# A nanobody against a Lactobacillus helveticus glycoside hydrolase

Our target was a glycoside hydrolase family 68 protein from Lactobacillus helveticus, or possibly one domain of it.

Target sequence: MPVQNAKTGKVFNYKGYQLMIAMMGIPNQNDAHIYLLYNKYNDNNPDHWKCAGPIFGYNATSADQEWSGSATVNKYGSIQLFYTDVDTRKGTNHQKISIVNLKLKVNKKKNKIIITKRSNRHVLFEGDGKYYQTYKQWKDKNKGADNIAMRDAHVISVKGKRYLIFEASTGMANYQGADQIYKWQNYGGTAKEGIKNFLKITADRHDQSCYLG

Starting nanobody, 124 residues: QVQLVESGGGLVQAGGSLKVSCAASGRTDEINSMAWFRQAPGKEREFVSGINRGGSTNYADSVKGRFTISRDNTKNTVSLQMDSLKPEDTAVYYCAASSFVFLIFPYDDLYDYWGQGTQVTVSS

The two are predicted to dock like this:
Amino acid sequence: MPVQNAKTGKVFNYKGYQLMIAMMGIPNQNDAHIYLLYNKYNDNNPDHWKCAGPIFGYNATSADQEWSGSATVNKYGSIQLFYTDVDTRKGTNHQKISIVNLKLKVNKKKNKIIITKRSNRHVLFEGDGKYYQTYKQWKDKNKGADNIAMRDAHVISVKGKRYLIFEASTGMANYQGADQIYKWQNYGGTAKEGIKNFLKITADRHDQSCYLG
Amino acid sequence: QVQLVESGGGLVQAGGSLKVSCAASGRTDEINSMAWFRQAPGKEREFVSGINRGGSTNYADSVKGRFTISRDNTKNTVSLQMDSLKPEDTAVYYCAASSFVFLIFPYDDLYDYWGQGTQVTVSS
């Protein structure tokens, strides 16, 4: 996932470098983590990509993982990473949407980028039993149409306004099923027209709900 | 291009009430979620309360039930009514704004615009 400009959504030119976040893990092992990759800006040779390392450090374990995410650079030069934060300690992949901020140092002479700071994590969304199902609520009420979700955050910008789009299971008064994906009322926020336009774009998706935040 | 100006700070006795306000000017189309933060001497800046354009609110646990955030979208102002004030509420109160439409973040790094702050002092 390329690191993008927060306002334009274009691939960010970080001091002459393009950046990528990549989820990495061994196939069939439940142990995935996000790494920062870099290459010179506009260099399309895949063999030239370098690794700045795992964003959450070399001591990360399978108990505390990072799945698919989205990263943007704000006007202050901070990299904002929105990601699927996974806790496996209770015998399930408990998913949350979380954020961290990163600072980098570039050594152009050595063609090297290092991560100098990572903020503390902050949970933005999780199954709270109000708008988003807990695992127990999902298990008790779901007809098996989909897995429990709180994942795959994307940041988009539309006319200077920023939105966070993610997948989540809801269970307020309504049961989750394929017929619910096209009902704008199942999407978060108050921007009714924006939600309706988004649903037109996603009309062929039958197994998931998207939420604006 | 966006300017946030706080007002209404002052000195008040413990148990009293105070209202602070924040007026936004300039390119206000980029102002969506708004929040109050505060910083006491020798402490880190902390989230107090936030509100989005739709009126959804969030409060720090330490102020919940005592403070009320409100917003006037026609005047581009946000206000914080502070009741049952305690000496621990003494701080500089900062107005902040974000380009995110719905999200009310308790982290200052996600806010694009900041005011200069207004002092609130609660005496015992």

Numbering runs sequentially along each chain, not by an antibody scheme. All structures and outcomes here were computed from a model, so take them as plausible predictions that no experiment has checked.

Let's look at the site. The nanobody made most of its contacts through CDR3, its third binding loop. Its Ser99 and Val101 formed backbone-to-backbone hydrogen bonds with Arg162, in a target strand, while Phe100, Phe102 and Leu103 met mostly hydrophobic surface. Further along, the loop lay against target Gln80, Ile99, His122 and Leu124. In CDR1, Glu30 formed a salt bridge with target Lys7.

Each variant was built on the best design so far, the parent sequence, and compared with it.

## CDR3 along the target strands

The first variant combined S99E, F100W, Y107T and Y111F, and predicted binding was much weaker. In the parent, Ser99 had paired with target Arg162, Phe100 had nestled among target Phe82, Val155, Arg162 and Tyr163, and Tyr107 had hydrogen-bonded to target His122. Tyr111 had only grazed target Tyr76. The variant could not be placed reliably, and we cannot blame any one mutation.

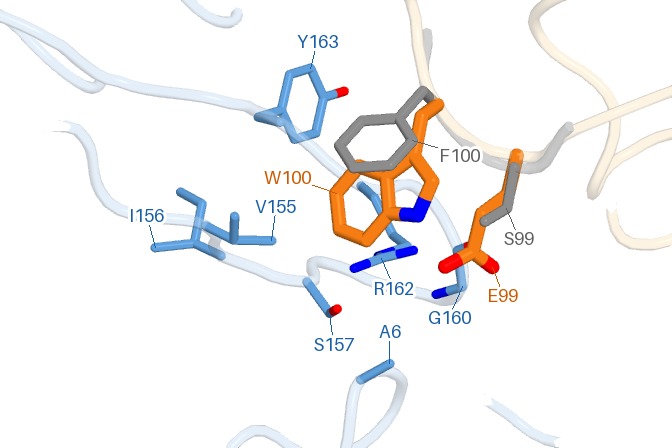
F100W and S99E laid onto the parent's pose near target Val155, Arg162 and Tyr163, with old side chains gray, new ones orange and target residues blue. Here and below, any dashes link polar atoms that lie close in one sampled model; the text counts only contacts that most of the models share.

V101I, P106Y, Y111R and Y113W together were predicted to weaken binding sharply. Of the original residues, only Val101 had been closely engaged, lying against target Lys161 and Tyr163 and bonding to the Arg162 backbone. Pro106 had no lasting contact, and the tyrosines merely brushed the target around Tyr76. Again, no dependable pose emerged.

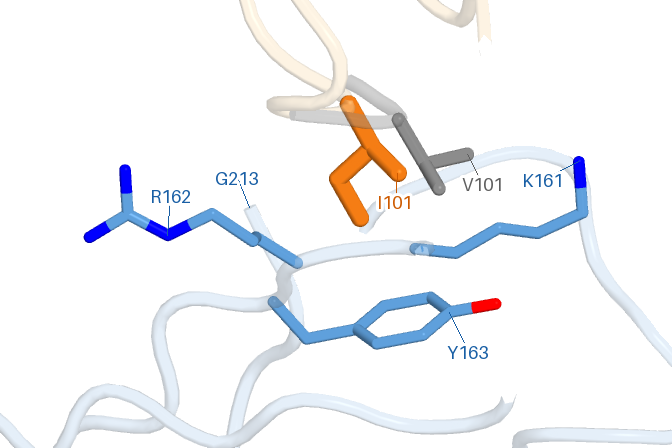
V101I laid onto the parent's pose beside target Lys161, Arg162 and Tyr163.

With D109G alone, predicted binding was improved. The aspartate had skimmed target Asn74, Gln80 and Asn101, whereas the glycine's backbone hydrogen-bonded to the latter two. Binder Tyr107 gained packing and a hydrogen bond with target Asn101, and Phe105 reached target Val123, although Leu110 lost target Ile99. Removing the side chain probably let the loop settle closer. This variant became the parent sequence.

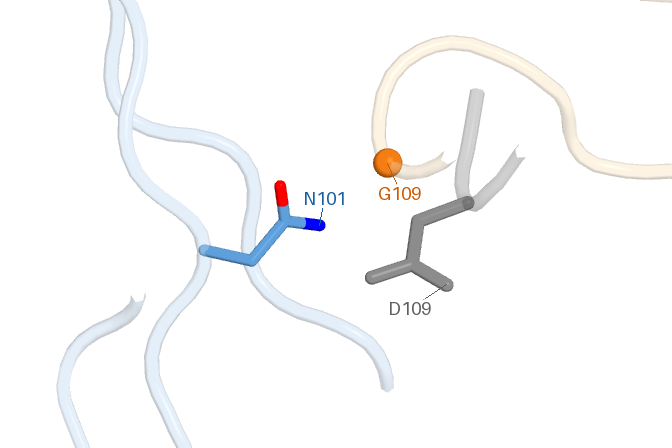
D109G beside target Asn101.

## The hydrophobic stretch of CDR3 and its flanks

F105L was predicted to diminish binding. The binder's phenylalanine had covered target Val123 and Leu124, but leucine reached only Leu124. That lost packing may explain the cost in this parent.

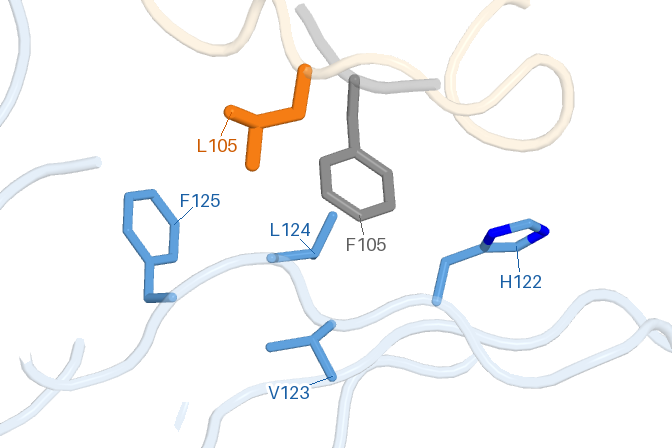
F105L alongside target His122, Val123, Leu124 and Phe125.

With F102L, the modelled interaction got weaker. The binder's ring had rested on target Tyr163, Leu212 and Gly213, and leucine traded these for Ala191, apparently a poor exchange in this setting.

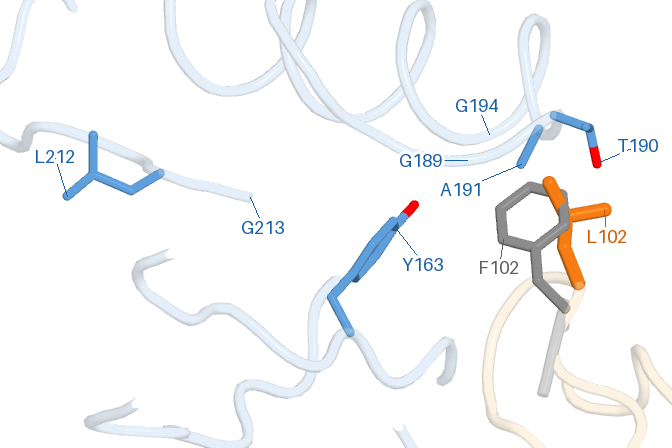
F102L among target Tyr163, Ala191, Leu212 and Gly213.

Next came S99P, F102R, F105H and D112S, which greatly reduced predicted binding. In the parent, Ser99 and Asp112 had both held target Arg162, Asp112 had also bonded to target Asn74, and the phenylalanines had supplied hydrophobic packing. Proline lacks a backbone amide hydrogen, and arginine and histidine are more polar than phenylalanine. Either could have mattered, but the variant had no trustworthy pose to inspect.

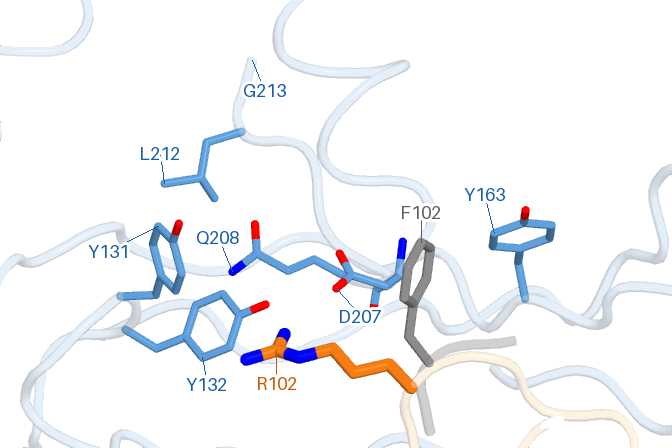
F102R with target Tyr163, Asp207, Leu212 and Gly213.

Y111R by itself was predicted to weaken binding severely. Binder Tyr111 had no persistent target contact, so the contacts do not explain this, and the variant's placement was uncertain. Perhaps the tyrosine supported the shape of CDR3.

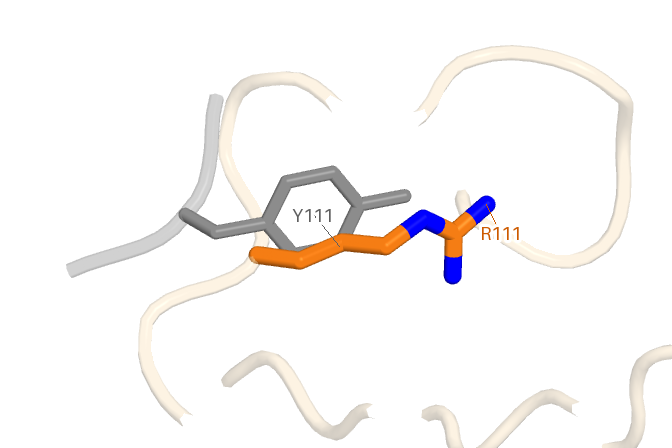
Y111R, with no target residue close enough to be drawn.

L110I left predicted binding essentially unchanged. Both residues hydrogen-bonded to target Gln80 through the backbone, which a similar side chain could presumably preserve. Binder Leu103 picked up contact with target Leu164 without evident benefit, and the parent sequence was kept.

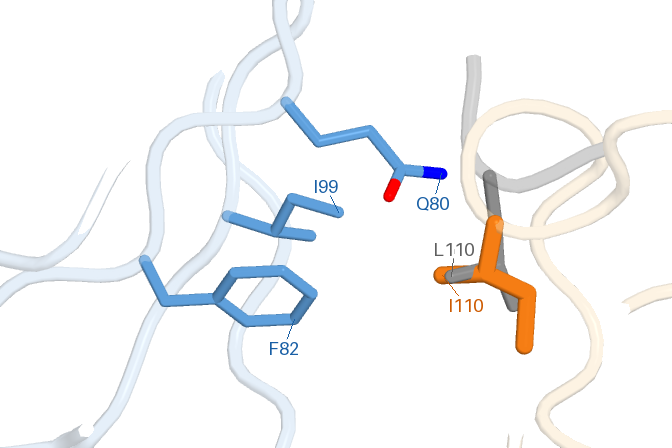
L110I near target Gln80, Phe82 and Ile99.

For L103I, predicted binding was weaker. Either side chain lay against target Phe125. Elsewhere, binder Phe105 lost target Val123, while Leu110 gained target Ile99 and Leu124. Isoleucine branches closer to the backbone and may have shifted the loop, though these mixed changes offer no clear explanation.

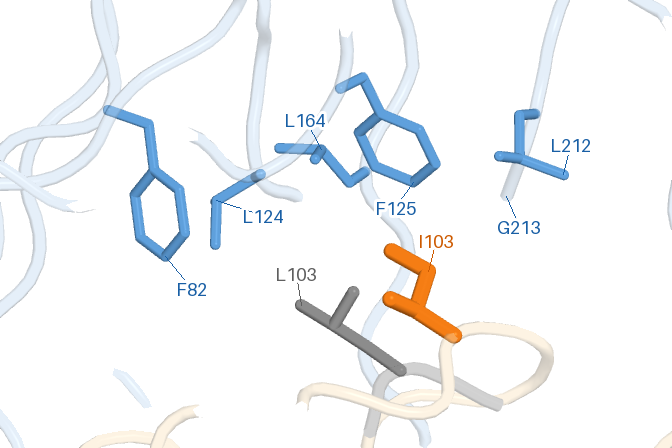
L103I among target Phe82, Leu124, Phe125 and Leu164.

## CDR1 and target Lys7

R27Y was predicted to strengthen binding. The binder's arginine had sat near target Lys7, putting like charges together, whereas tyrosine made no stable target contact. The benefit therefore probably came from relieving repulsion. R27Y joined D109G in the parent sequence.

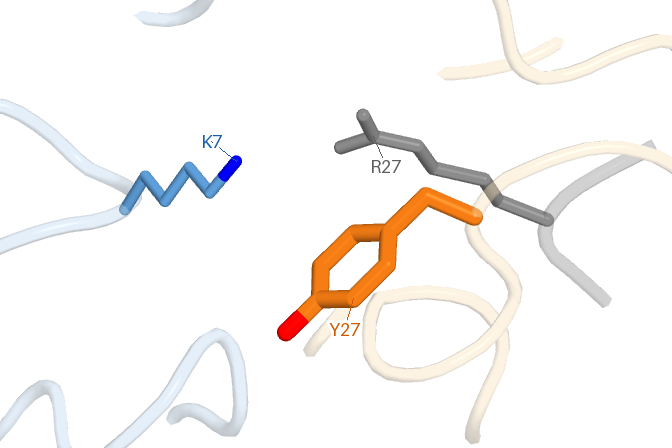
R27Y near target Lys7.

## The surface around target Asn101

With G109H, the modelled interaction got far weaker. The glycine's backbone had bonded to target Gln80 and Asn101, and with histidine the nanobody found no convincing pose. A ring may simply not have fitted where the loop passed so close.

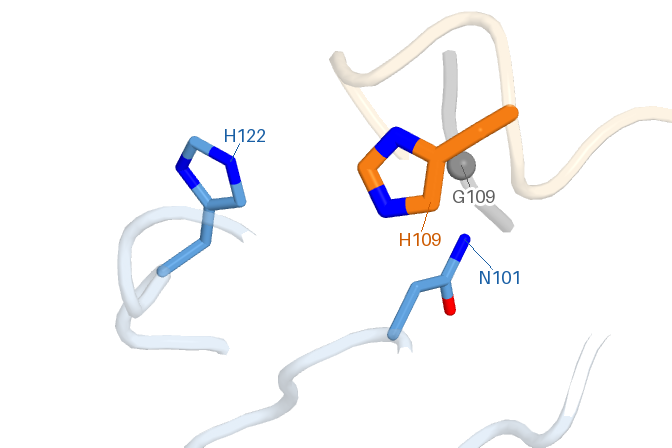
G109H near target Asn101 and His122.

Y107F reduced predicted binding. The binder's ring still lay against target Ile99, Asn101 and His122, but without the hydroxyl, its hydrogen bonds to Asn101 and Ser119 disappeared. Those bonds seem to have been worth more than the packing that binder Phe102 gained with target Ala191 and Leu212.

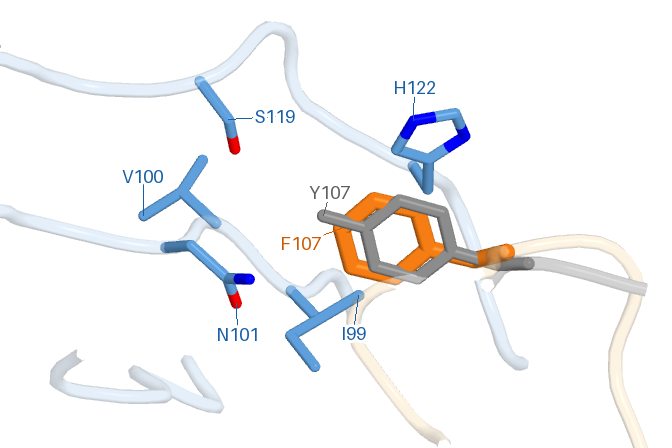
Y107F with target Ile99, Asn101, Ser119 and His122.

## From target Lys161 and Arg162 across to Gln80

A variant carrying R53S, S99Q, F102L and F105G was predicted to boost binding. In CDR2, Ser53 made no lasting contact but removed a positive charge near target Lys161. Gln99 kept the backbone pairing with target Arg162 and replaced serine's additional hydrogen bond with packing. Phe102 had touched target Tyr163 and Gly194 in this parent, while Leu102 met Gly194, Leu212 and Gly213. Gly105 gave up target Val123 and Leu124, binder Leu110 gained contact with the latter, and Asp112 lost its bond to target Asn74.

Remember that F102L alone had been unfavorable, as had shrinking residue 105. Charge relief may have outweighed those costs, or glycine may have let the loop repack, but no mutation can be credited separately. All four passed into the parent sequence.

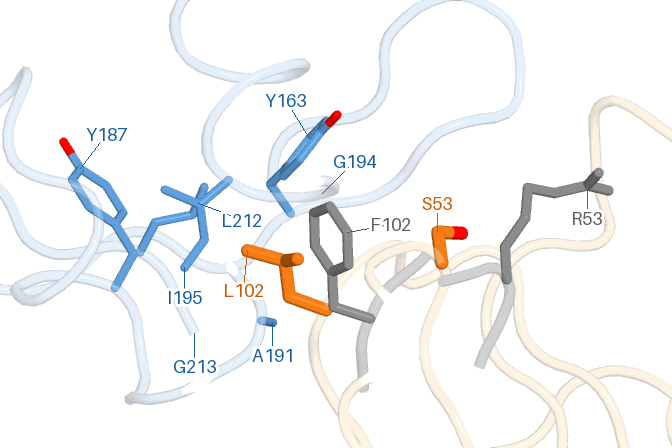
F102L and R53S, with target Tyr163, Gly194, Leu212 and Gly213.

G109L was predicted to diminish binding greatly. Leucine kept the backbone bond to target Gln80, but pressed against target Asn101 instead of hydrogen-bonding to it. Neighboring binder Leu110 also lost its bond to Gln80. As with aspartate and histidine, a side chain here seemed to obstruct the backbone's approach.

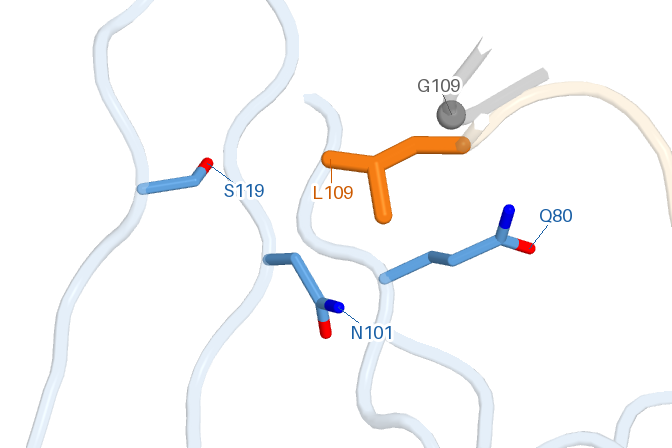
G109L beside target Gln80, Asn101 and Ser119.

After Q99E, predicted binding was much weaker. Yet glutamate kept the existing contacts with target Arg162 and added salt bridges to it and to target Lys7. Binder Leu103 and Leu110 also gained target Phe82, and Tyr113 gained target Lys75. Against that, Glu30 lost its packing with target Lys7, Leu102 left target Gly213, and Leu110 lost its bond to target Gln80. The contacts do not readily explain so large a drop. Possibly the new charge was costly to strip of water, or competed with Glu30.

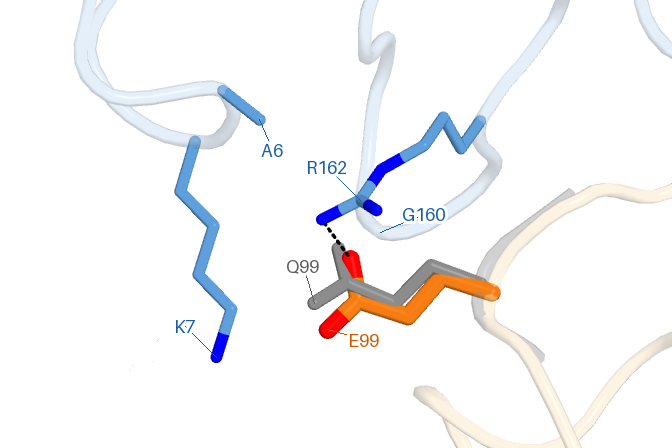
Q99E with target Ala6, Lys7, Gly160 and Arg162.

Combining S56Y, Q99S, Y107H and G109D sharply reduced predicted binding. In the parent, Ser56 of CDR2 had hydrogen-bonded to target Thr190, Gln99 had paired with target Arg162, and Tyr107 and Gly109 had both bonded to target Asn101. The variant could not be positioned with confidence. Undoing the helpful D109G is a reasonable suspect, though the other mutations may have contributed.

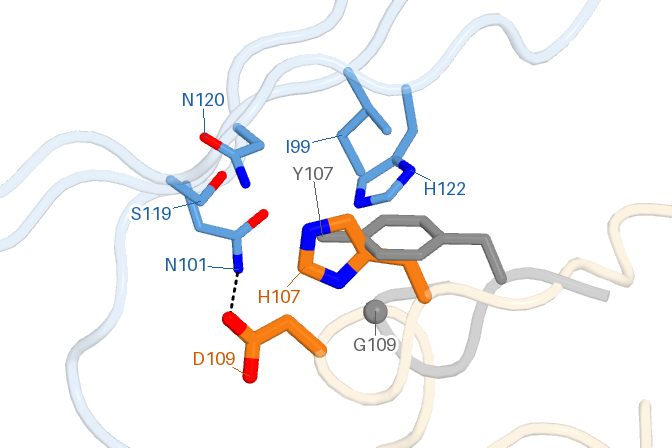
Y107H and G109D near target Ile99, Asn101, Ser119 and His122.

## The whole interface

The best design carried R27Y, R53S, S99Q, F102L, F105G and D109G. Its predicted binding was far stronger than the starting nanobody's, and its interface was modelled with confidence.

Its sequence: QVQLVESGGGLVQAGGSLKVSCAASGYTDEINSMAWFRQAPGKEREFVSGINSGGSTNYADSVKGRFTISRDNTKNTVSLQMDSLKPEDTAVYYCAASQFVLLIGPYDGLYDYWGQGTQVTVSS

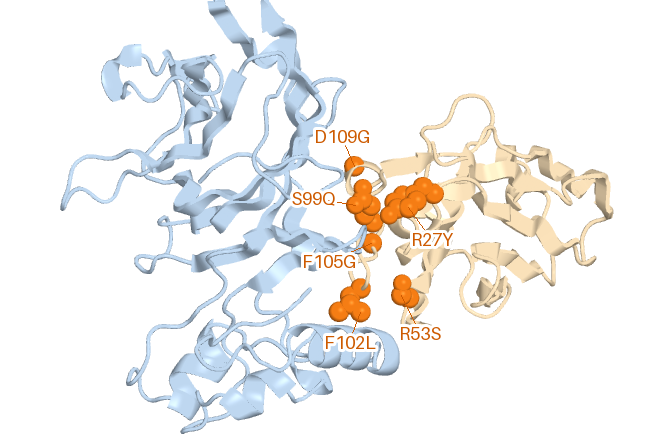
The whole final complex, with the target pale blue, the binder pale orange and side chains that differ from the start as orange spheres.

So what did this target want? The predictions favored a CDR3 whose backbone paired with target Arg162 at binder positions 99 and 101, with neutral glutamine much preferred to glutamate at 99. Hydrophobic side chains at 100 to 103 supplied the packing, and leucine did better than isoleucine at 103. Binder Glu30 and Asp112 formed salt bridges with target Lys7 and Arg162, respectively, although these acids, like Phe100 and Val101, were never tested individually. Rings at 102 and 105 were dispensable, but only shown to be so in combination with other mutations.

Around target Asn101, the predictions favored tyrosine at binder position 107, for its packing and its hydroxyl, and glycine at 109. Position 110 accepted leucine or isoleucine. They argued against a side chain at 109, arginine in place of Tyr111, and probably positive charge near target Lys7 and, less certainly, Lys161.